# Mutations at the interface of an antibody Fv and a DUF2188 protein

The target is a DUF2188 domain-containing protein from Sphingomonadales: MTKTLPPKLPHARYIVLHHDGAWKINLNNSYYGPFATQAAAVESATATARQASEGGYPASVLLMKGTEFETLWTSEAA

The starting binder is an antibody Fv: VH: QVQLVQSGAEVKKPGASVKVSCKASGYNFIFFPIHWVRQAPGQGLEWMGYIKPNNGTPKYNEKFKGKATMTSDTSASTAYMELSSLRSDDTAVYYCARRLPPPYPLDYWGQGTTVTVSS VL: DIVMTQSPSTLSASVGDRVTITCKASQSVSRYLAWYQQKPGKAPKLLISDASYLRSGVPSRFSGSGSGTEFTLTISSLQPDDFATYFCQQNYNNLYTFGQGTKLEIK

Backbone model:
Amino acid sequence: MTKTLPPKLPHARYIVLHHDGAWKINLNNSYYGPFATQAAAVESATATARQASEGGYPASVLLMKGTEFETLWTSEAA
Amino acid sequence: QVQLVQSGAEVKKPGASVKVSCKASGYNFIFFPIHWVRQAPGQGLEWMGYIKPNNGTPKYNEKFKGKATMTSDTSASTAYMELSSLRSDDTAVYYCARRLPPPYPLDYWGQGTTVTVSS
Amino acid sequence: DIVMTQSPSTLSASVGDRVTITCKASQSVSRYLAWYQQKPGKAPKLLISDASYLRSGVPSRFSGSGSGTEFTLTISSLQPDDFATYFCQQNYNNLYTFGQGTKLEIK
Repeated sequence: MTKTLPPKLPHARYIVLHHDGAWKINLNNSYYGPFATQAAAVESATATARQASEGGYPASVLLMKGTEFETLWTSEAA
Repeated sequence: QVQLVQSGAEVKKPGASVKVSCKASGYNFIFFPIHWVRQAPGQGLEWMGYIKPNNGTPKYNEKFKGKATMTSDTSASTAYMELSSLRSDDTAVYYCARRLPPPYPLDYWGQGTTVTVSS
Repeated sequence: DIVMTQSPSTLSASVGDRVTITCKASQSVSRYLAWYQQKPGKAPKLLISDASYLRSGVPSRFSGSGSGTEFTLTISSLQPDDFATYFCQQNYNNLYTFGQGTKLEIK
């Protein structure tokens, strides 16, 4: 019997959004920011998501556009 | 190259206070709560609480309410813990540690700060 | 409060042995259980998260299992570097309670 494959860890989704004149990141219902630009928020979210991935958590960065989401980065292969 | 570097050892008399610092580098400080854990000589690990740098909100183990005050300075990427009204049984090594966002464990630890309280 | 109880408190073993350390929670913590290794004079090192997820850079001889209230850490073939104190920790209810520790000593 091999038990070498662990169960999947919870997916860490870093949602970049623009709200009330500022860029923010939402993770697990907590807001981080403000960021002056979308690029700054995305850079910070991606750096943080990579560290989560190094810790073994599947991670992704999503951009919120109105009611839709665009995946900007993911730790999982396509 | 995530790193937490703590302030140096302290020797204090009973009744005094001490403020231990924990400077973070290699990551975005505001996303990761900083936890404080103590270890009395020859004893196990005891969770004291955390500070959330994004909004300055602490959470304390009830045992340490009134004893410990946890704060952070986001411009300096530094967390602090102040212990008040020190007693000899506050003698311990005090660690800071970073948490990934909930519900994740403590993945990086500082080197520890020895606080000795003696007459 | 959730109380984490480890057994045994001290374990003597030889290089090459298979060792198992048990951690019991006073109420369910689901899979939110971590294992740490601590050597004298050093900070703890995270070995396993989410009961069974082996952290990057940790030797594959380490494994974790369990859920709910009972958890085990297993070292399949003990190496000299493994003599240390091991702690479990729940992170289910945002209170981060540690077990009392298990000291693994060379026989």

Binder residues are marked HC (heavy chain) or LC (light chain) and numbered sequentially along each chain; unmarked residues belong to the target. All structures and binding effects are computed rather than measured, and may be mistaken.

The site spans a helix bearing Ser44, Thr48 and Gln51, strands bearing Ile25, Leu27 and Tyr32, and loops around Leu9 and Gly56. At the start, the HC loops cover the helix and strands and reach Tyr57, while LC CDR2 meets the target's loops. Each trial is compared with the working design, the best found up to that point.

## 1. HC N54Y

HC N54Y leaves the Fv a weaker predicted binder and is discarded. In CDR2, HC Asn54 hydrogen-bonds to the backbone of Tyr31 and rests against Tyr32. With tyrosine there, the complex cannot be modelled reliably. The larger ring may not fit so close to the strand, although no new contacts are available to confirm this.

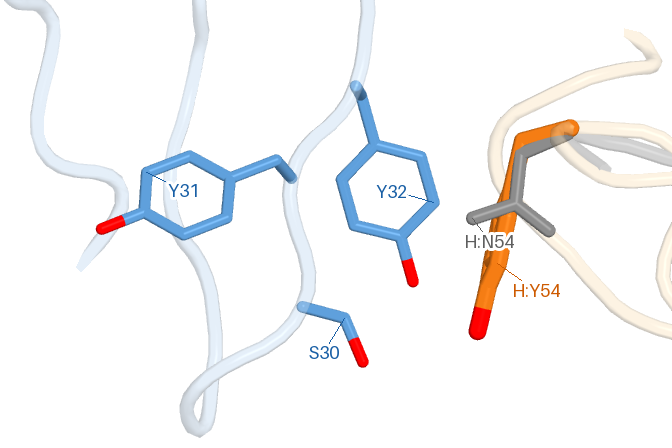
HC N54Y is overlaid on the earlier pose near Tyr31 and Tyr32, with the old side chain gray, the new one orange and target residues blue. Each close-up shows one of several predicted models, with close polar atoms joined by dashes; only those that persist from model to model count as bonds in the text.

## 2. HC P102E

The predicted effect of HC P102E is that binding gets much stronger. In CDR3, HC Pro102 offers only a backbone hydrogen bond to the target's Asn28. Glutamate instead lies along Ala12 and Tyr57 and hydrogen-bonds to Tyr14. Its shape plausibly suits this spot, with methylene groups covering nonpolar surface and a carboxylate reaching a hydrogen-bond donor.

Nearby, HC Phe32 gains contact with Gln51, and HC Leu100 with Gln51 and Ala52. The backbone bond from HC Gly26 to Gln51 is lost, as is the contact of LC Tyr53 with Leu9. The variant becomes the working design.

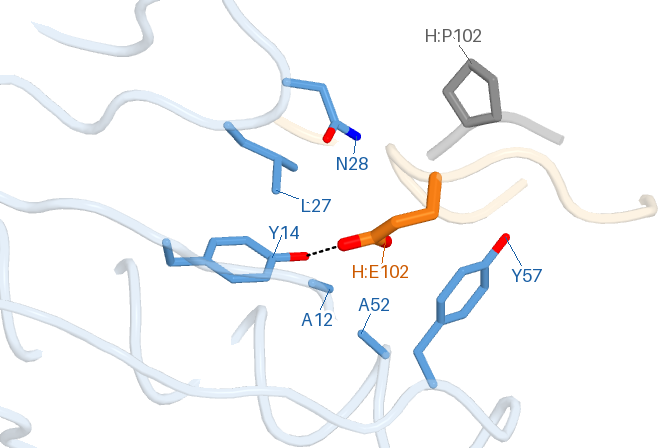
HC P102E is shown near Ala12, Tyr14 and Tyr57, with the old binder laid onto the new pose.

## 3. HC P105Y

The HC P105Y change is predicted to hurt binding badly. HC Pro105 has no lasting contact with the target, and tyrosine merely grazes Tyr57. The binder nevertheless moves: HC Phe32 and HC Leu100 leave Gln51, and HC Pro101 leaves Thr48. New contacts, including a hydrogen bond from HC Tyr104 to the target's Asn28, apparently fail to compensate. The proline probably helps shape CDR3, and it is retained.

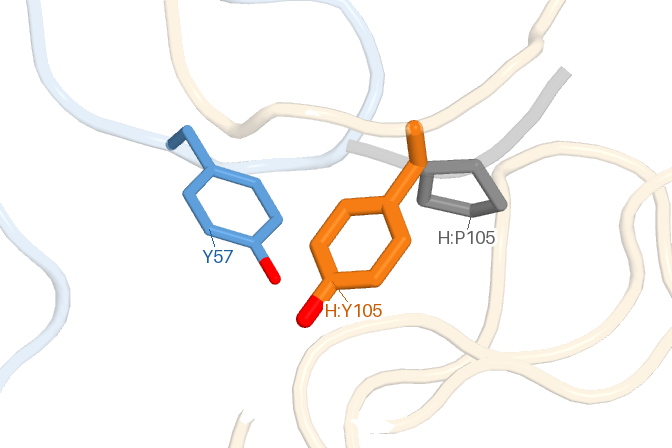
HC P105Y is shown beside Tyr57.

## 4. HC P33A

Here HC P33A is examined. Predicted binding is greatly diminished by it. Neither residue at this CDR1 position consistently touches the target, yet HC Phe32 and HC Leu100 lose the helix contacts gained in trial 2, while the earlier contacts of HC Gly26 and LC Tyr53 return. This proline also stays, and its rigid ring may serve to position its neighbours.

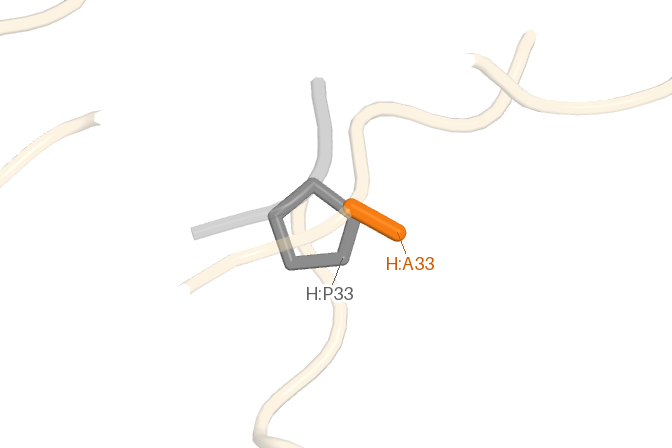
HC P33A is shown with no target residue close enough to draw.

## 5. HC N28S, HC F32L and LC R31Y

With HC N28S, HC F32L and LC R31Y applied, binding is expected to be much reduced. In the working design, HC Asn28 hydrogen-bonds to Ser44, HC Phe32 covers Thr48 and Gln51, and LC Arg31 lies across Pro6, Pro7 and Leu9. The variant has no dependable bound structure. Shorter side chains at the helix or a ring at the proline-rich loop could be responsible, but their effects cannot be separated. None is kept.

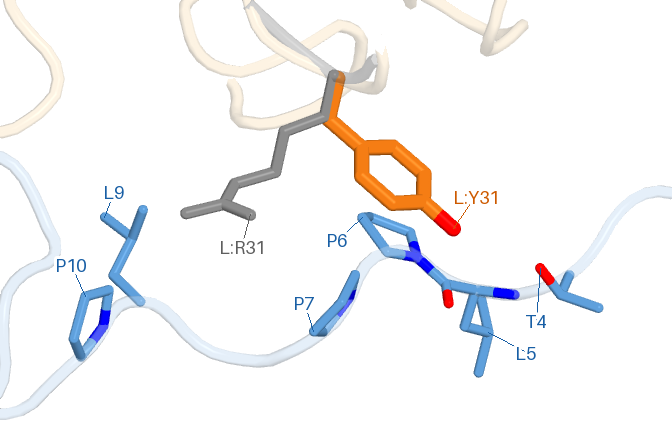
LC R31Y is overlaid on the earlier pose near Pro6, Pro7 and Leu9.

## 6. HC F31P

HC F31P leaves the Fv a far weaker binder in the prediction and is rejected. HC Phe31 bridges the strands and helix, touching Ile25, Tyr32, Ser44 and Thr48. With proline, no convincing placement emerges. Proline has little reach and constrains the backbone, so it may both uncover this patch and distort CDR1.

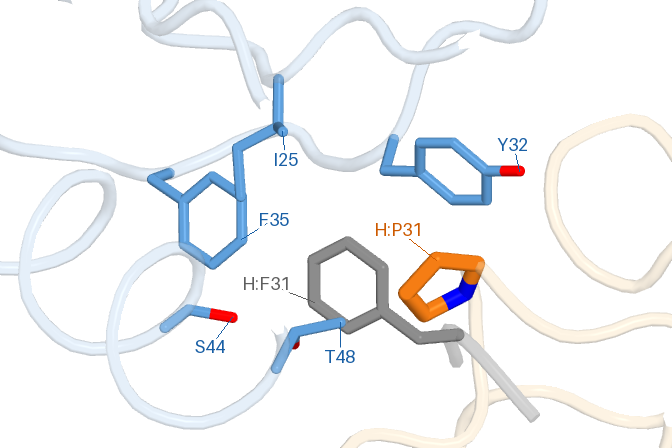
HC F31P is shown among Ile25, Tyr32, Ser44 and Thr48.

## 7. HC F31L

HC F31L is predicted to make binding much weaker. Leucine meets the same target residues as phenylalanine, but the binder settles differently. HC Ile30 leaves Tyr32 and HC Glu102 leaves Ala12 and Tyr57, while HC Pro101 and LC CDR2 gain contacts. In this background, the shorter, branched side chain seems to reach the patch at a cost elsewhere. Phenylalanine stays.

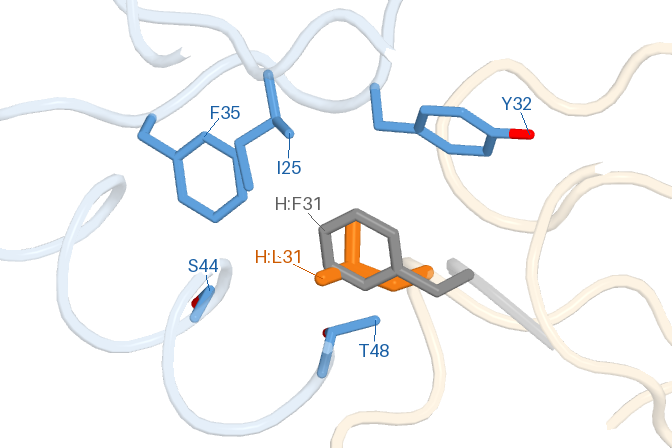
HC F31L is shown among Ile25, Tyr32, Phe35 and Thr48.

## 8. LC Y53R

The LC Y53R change is expected to help binding, and it joins the working design. In CDR2, LC Tyr53 lies against Gly55 and Gly56, whereas arginine keeps only Gly56. HC Tyr104 also loses a hydrogen bond to the Gly55 backbone. The contacts therefore do not explain the gain, though a flexible, positive side chain might suit the neighbourhood of the acidic Glu54.

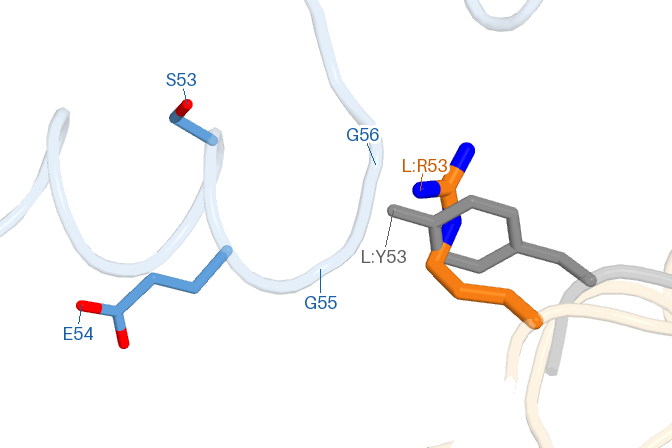
LC Y53R is shown beside Glu54, Gly55 and Gly56.

## 9. HC F32L, HC R98S and LC R31L

Here HC F32L, HC R98S and LC R31L are examined together. Computed binding is sharply diminished, and all are discarded. They remove the ring over Thr48 and Gln51, the hydrogen bond from HC Arg98 to Gln51, and the bond LC Arg31 now makes to the Lys8 backbone. No trustworthy complex is obtained. HC F32L is shared with trial 5, which makes it a suspect, but both trials also replace LC Arg31.

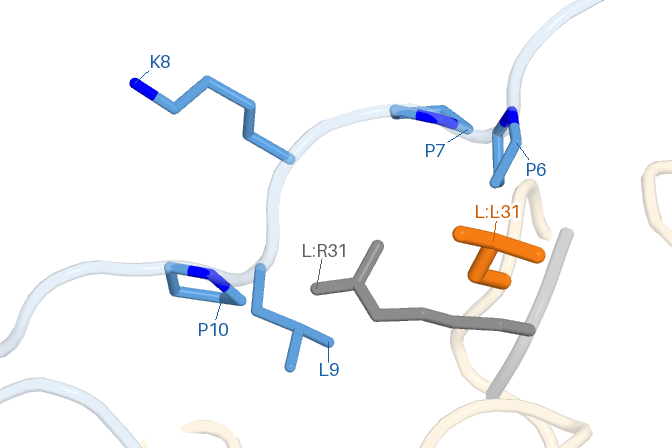
LC R31L is shown beside Pro7, Lys8 and Leu9.

## 10. HC F31M

With HC F31M applied, modelled binding is reduced. Methionine keeps Ile25, Tyr32 and Thr48 and reaches Tyr14, but gives up Phe35 and Ser44. HC Glu102 loses Ala12 and its hydrogen bond to Tyr14, turning to the target's Leu27 and Asn28, and HC Ile30 parts from Tyr32. These disturbances may outweigh the new contacts. The working design is unchanged.

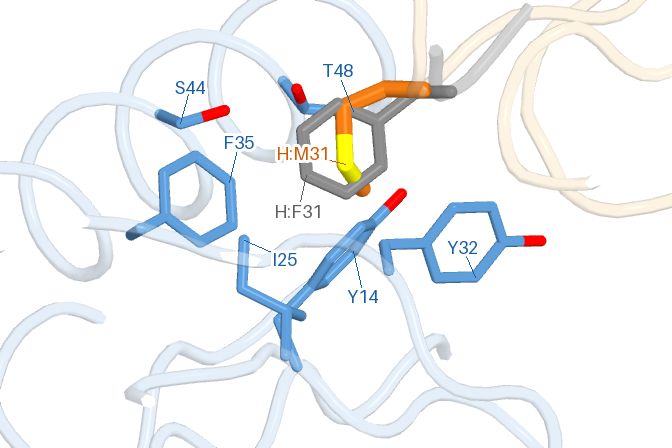
HC F31M is shown among Tyr14, Ile25, Tyr32 and Phe35.

## 11. HC R98K

HC R98K leaves the Fv a weaker modelled binder. At the base of CDR3, HC Arg98 hydrogen-bonds to Gln51, which lysine scarcely reaches. Since both are positive, the length and hydrogen-bonding geometry of arginine appear to matter beyond its charge. Arginine is retained.

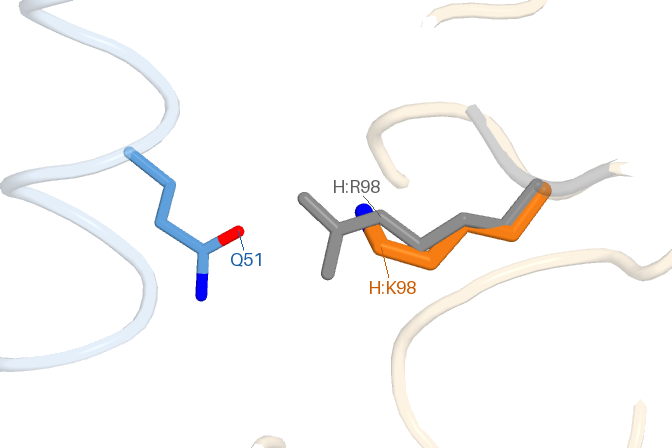
HC R98K is shown beside Gln51.

## 12. HC N28T, HC F31M and LC N91Y

Together, HC N28T, HC F31M and LC N91Y are predicted to strengthen binding, and all are carried forward. HC Thr28 preserves the hydrogen bond to Ser44 and also nestles against that residue and Phe35. HC Met31 makes the same contacts as in trial 10, but HC Ile30 now gains Phe35 and HC Glu102 keeps its bond to Tyr14.

Because methionine alone is unfavourable, its companions evidently make the difference. Threonine may cover the surface that phenylalanine vacates. In CDR3, neither LC Asn91 nor LC Tyr91 holds a contact with the target, but an indirect contribution remains possible.

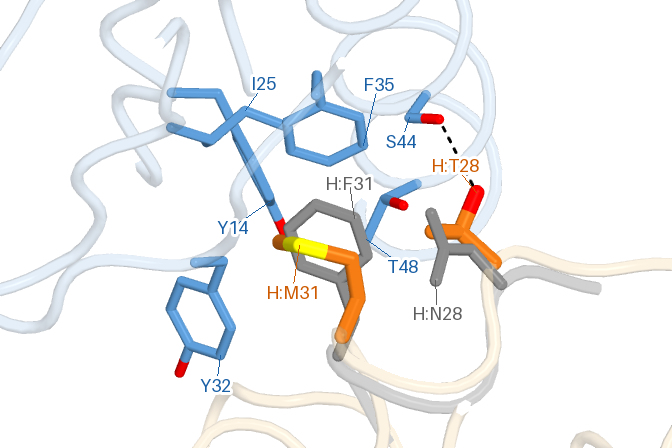
HC F31M and HC N28T are shown with Tyr14, Tyr32, Phe35 and Ser44.

## 13. HC T28N, HC M31F and HC E102P

The reversions HC T28N, HC M31F and HC E102P are predicted to hurt binding severely and are not adopted. HC Asn28 retains only its bond to Ser44, HC Phe31 trades Tyr14 for Phe35, and HC Pro102 keeps Tyr57 but loses Ala12 and Tyr14. Neighbouring residues in both loops also shed contacts. Trial 2 suggests that losing the glutamate is costly, although this trial cannot apportion the effect.

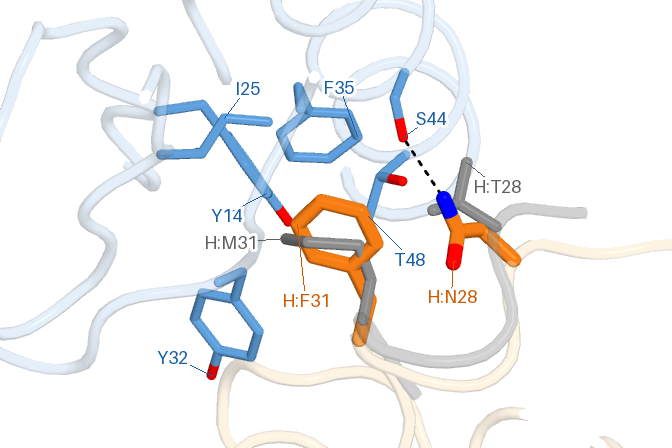
HC M31F and HC T28N are shown with Tyr14, Tyr32, Phe35 and Ser44.

## 14. HC M31L, LC R31L and LC D50M

Here HC M31L, LC R31L and LC D50M are examined. Predicted binding is essentially unaffected, so the working design stands. HC Leu31 holds Tyr32 and Thr48 but loses Tyr14 and Ile25. LC Leu31 adds Pro6 to the existing Pro7 contact, LC Met50 meets Leu9 as aspartate does, and LC Arg53 gains Gly55. Better nonpolar contact by the light chain may offset a heavy-chain loss, or each mutation may matter little in this background.

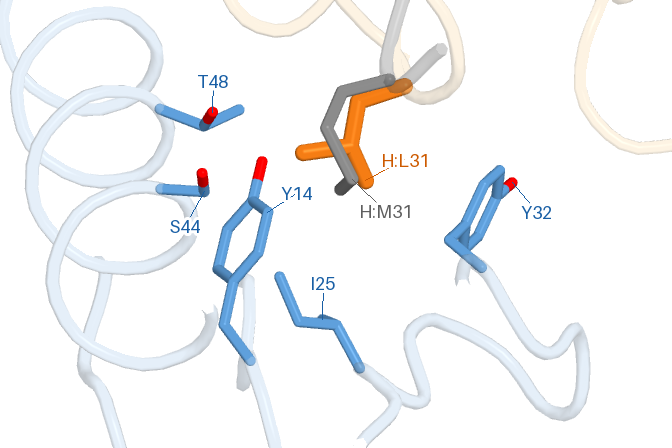
HC M31L is shown among Tyr14, Ile25, Tyr32 and Thr48.

## 15. HC N54H

With HC N54H applied, binding is expected to be maintained at about the same level. Histidine stays against Tyr32 but lacks asparagine's hydrogen bond to the Tyr31 backbone. That bond thus seems dispensable here, and tyrosine's bulk becomes the likelier explanation for trial 1. The working design keeps asparagine.

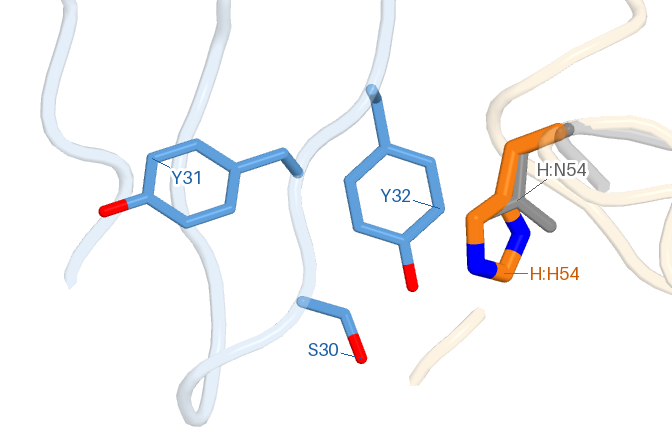
HC N54H is shown beside Ser30, Tyr31 and Tyr32.

## The final design and the target's preferences

The best design is that of trial 12: VH: QVQLVQSGAEVKKPGASVKVSCKASGYTFIMFPIHWVRQAPGQGLEWMGYIKPNNGTPKYNEKFKGKATMTSDTSASTAYMELSSLRSDDTAVYYCARRLPEPYPLDYWGQGTTVTVSS VL: DIVMTQSPSTLSASVGDRVTITCKASQSVSRYLAWYQQKPGKAPKLLISDASRLRSGVPSRFSGSGSGTEFTLTISSLQPDDFATYFCQQYYNNLYTFGQGTKLEIK

It carries HC N28T, HC F31M, HC P102E, LC Y53R and LC N91Y. It is predicted to bind far better than the starting Fv, and its interface is modelled with confidence.

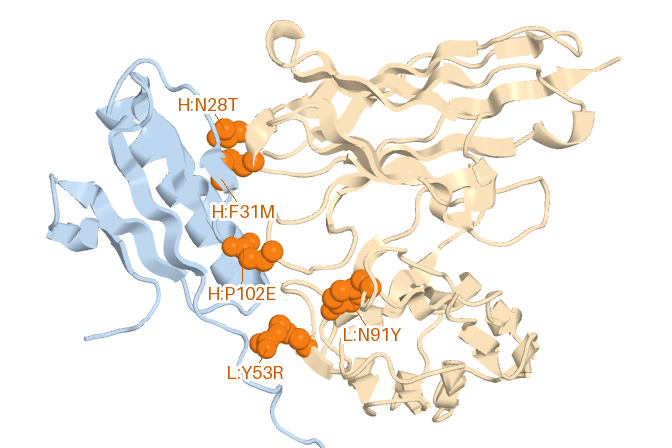
The final complex has the target in pale blue and the binder in pale orange, with side chains that differ from the start as orange spheres.

The predictions favour an interface carried by HC CDR1 and CDR3. The clearest gain comes from glutamate at HC 102, which spans Ala12 and Tyr57 and hydrogen-bonds to Tyr14. At the helix, arginine is preferred to lysine at HC 98, alongside the nonpolar HC Phe32 and HC Leu100. HC 31 needs a sizeable hydrophobic side chain over Ile25, Tyr32 and Thr48. Phenylalanine beats every single replacement tried, while methionine does well in the company of HC Thr28 and LC Tyr91.

At the periphery, the predictions favour arginine over tyrosine at LC 53 and accept asparagine or histidine at HC 54. They argue against tyrosine at HC 54 and proline at HC 31. They also favour preserving HC Pro33 and HC Pro105, which appear to support the binding loops without steadily touching the target themselves.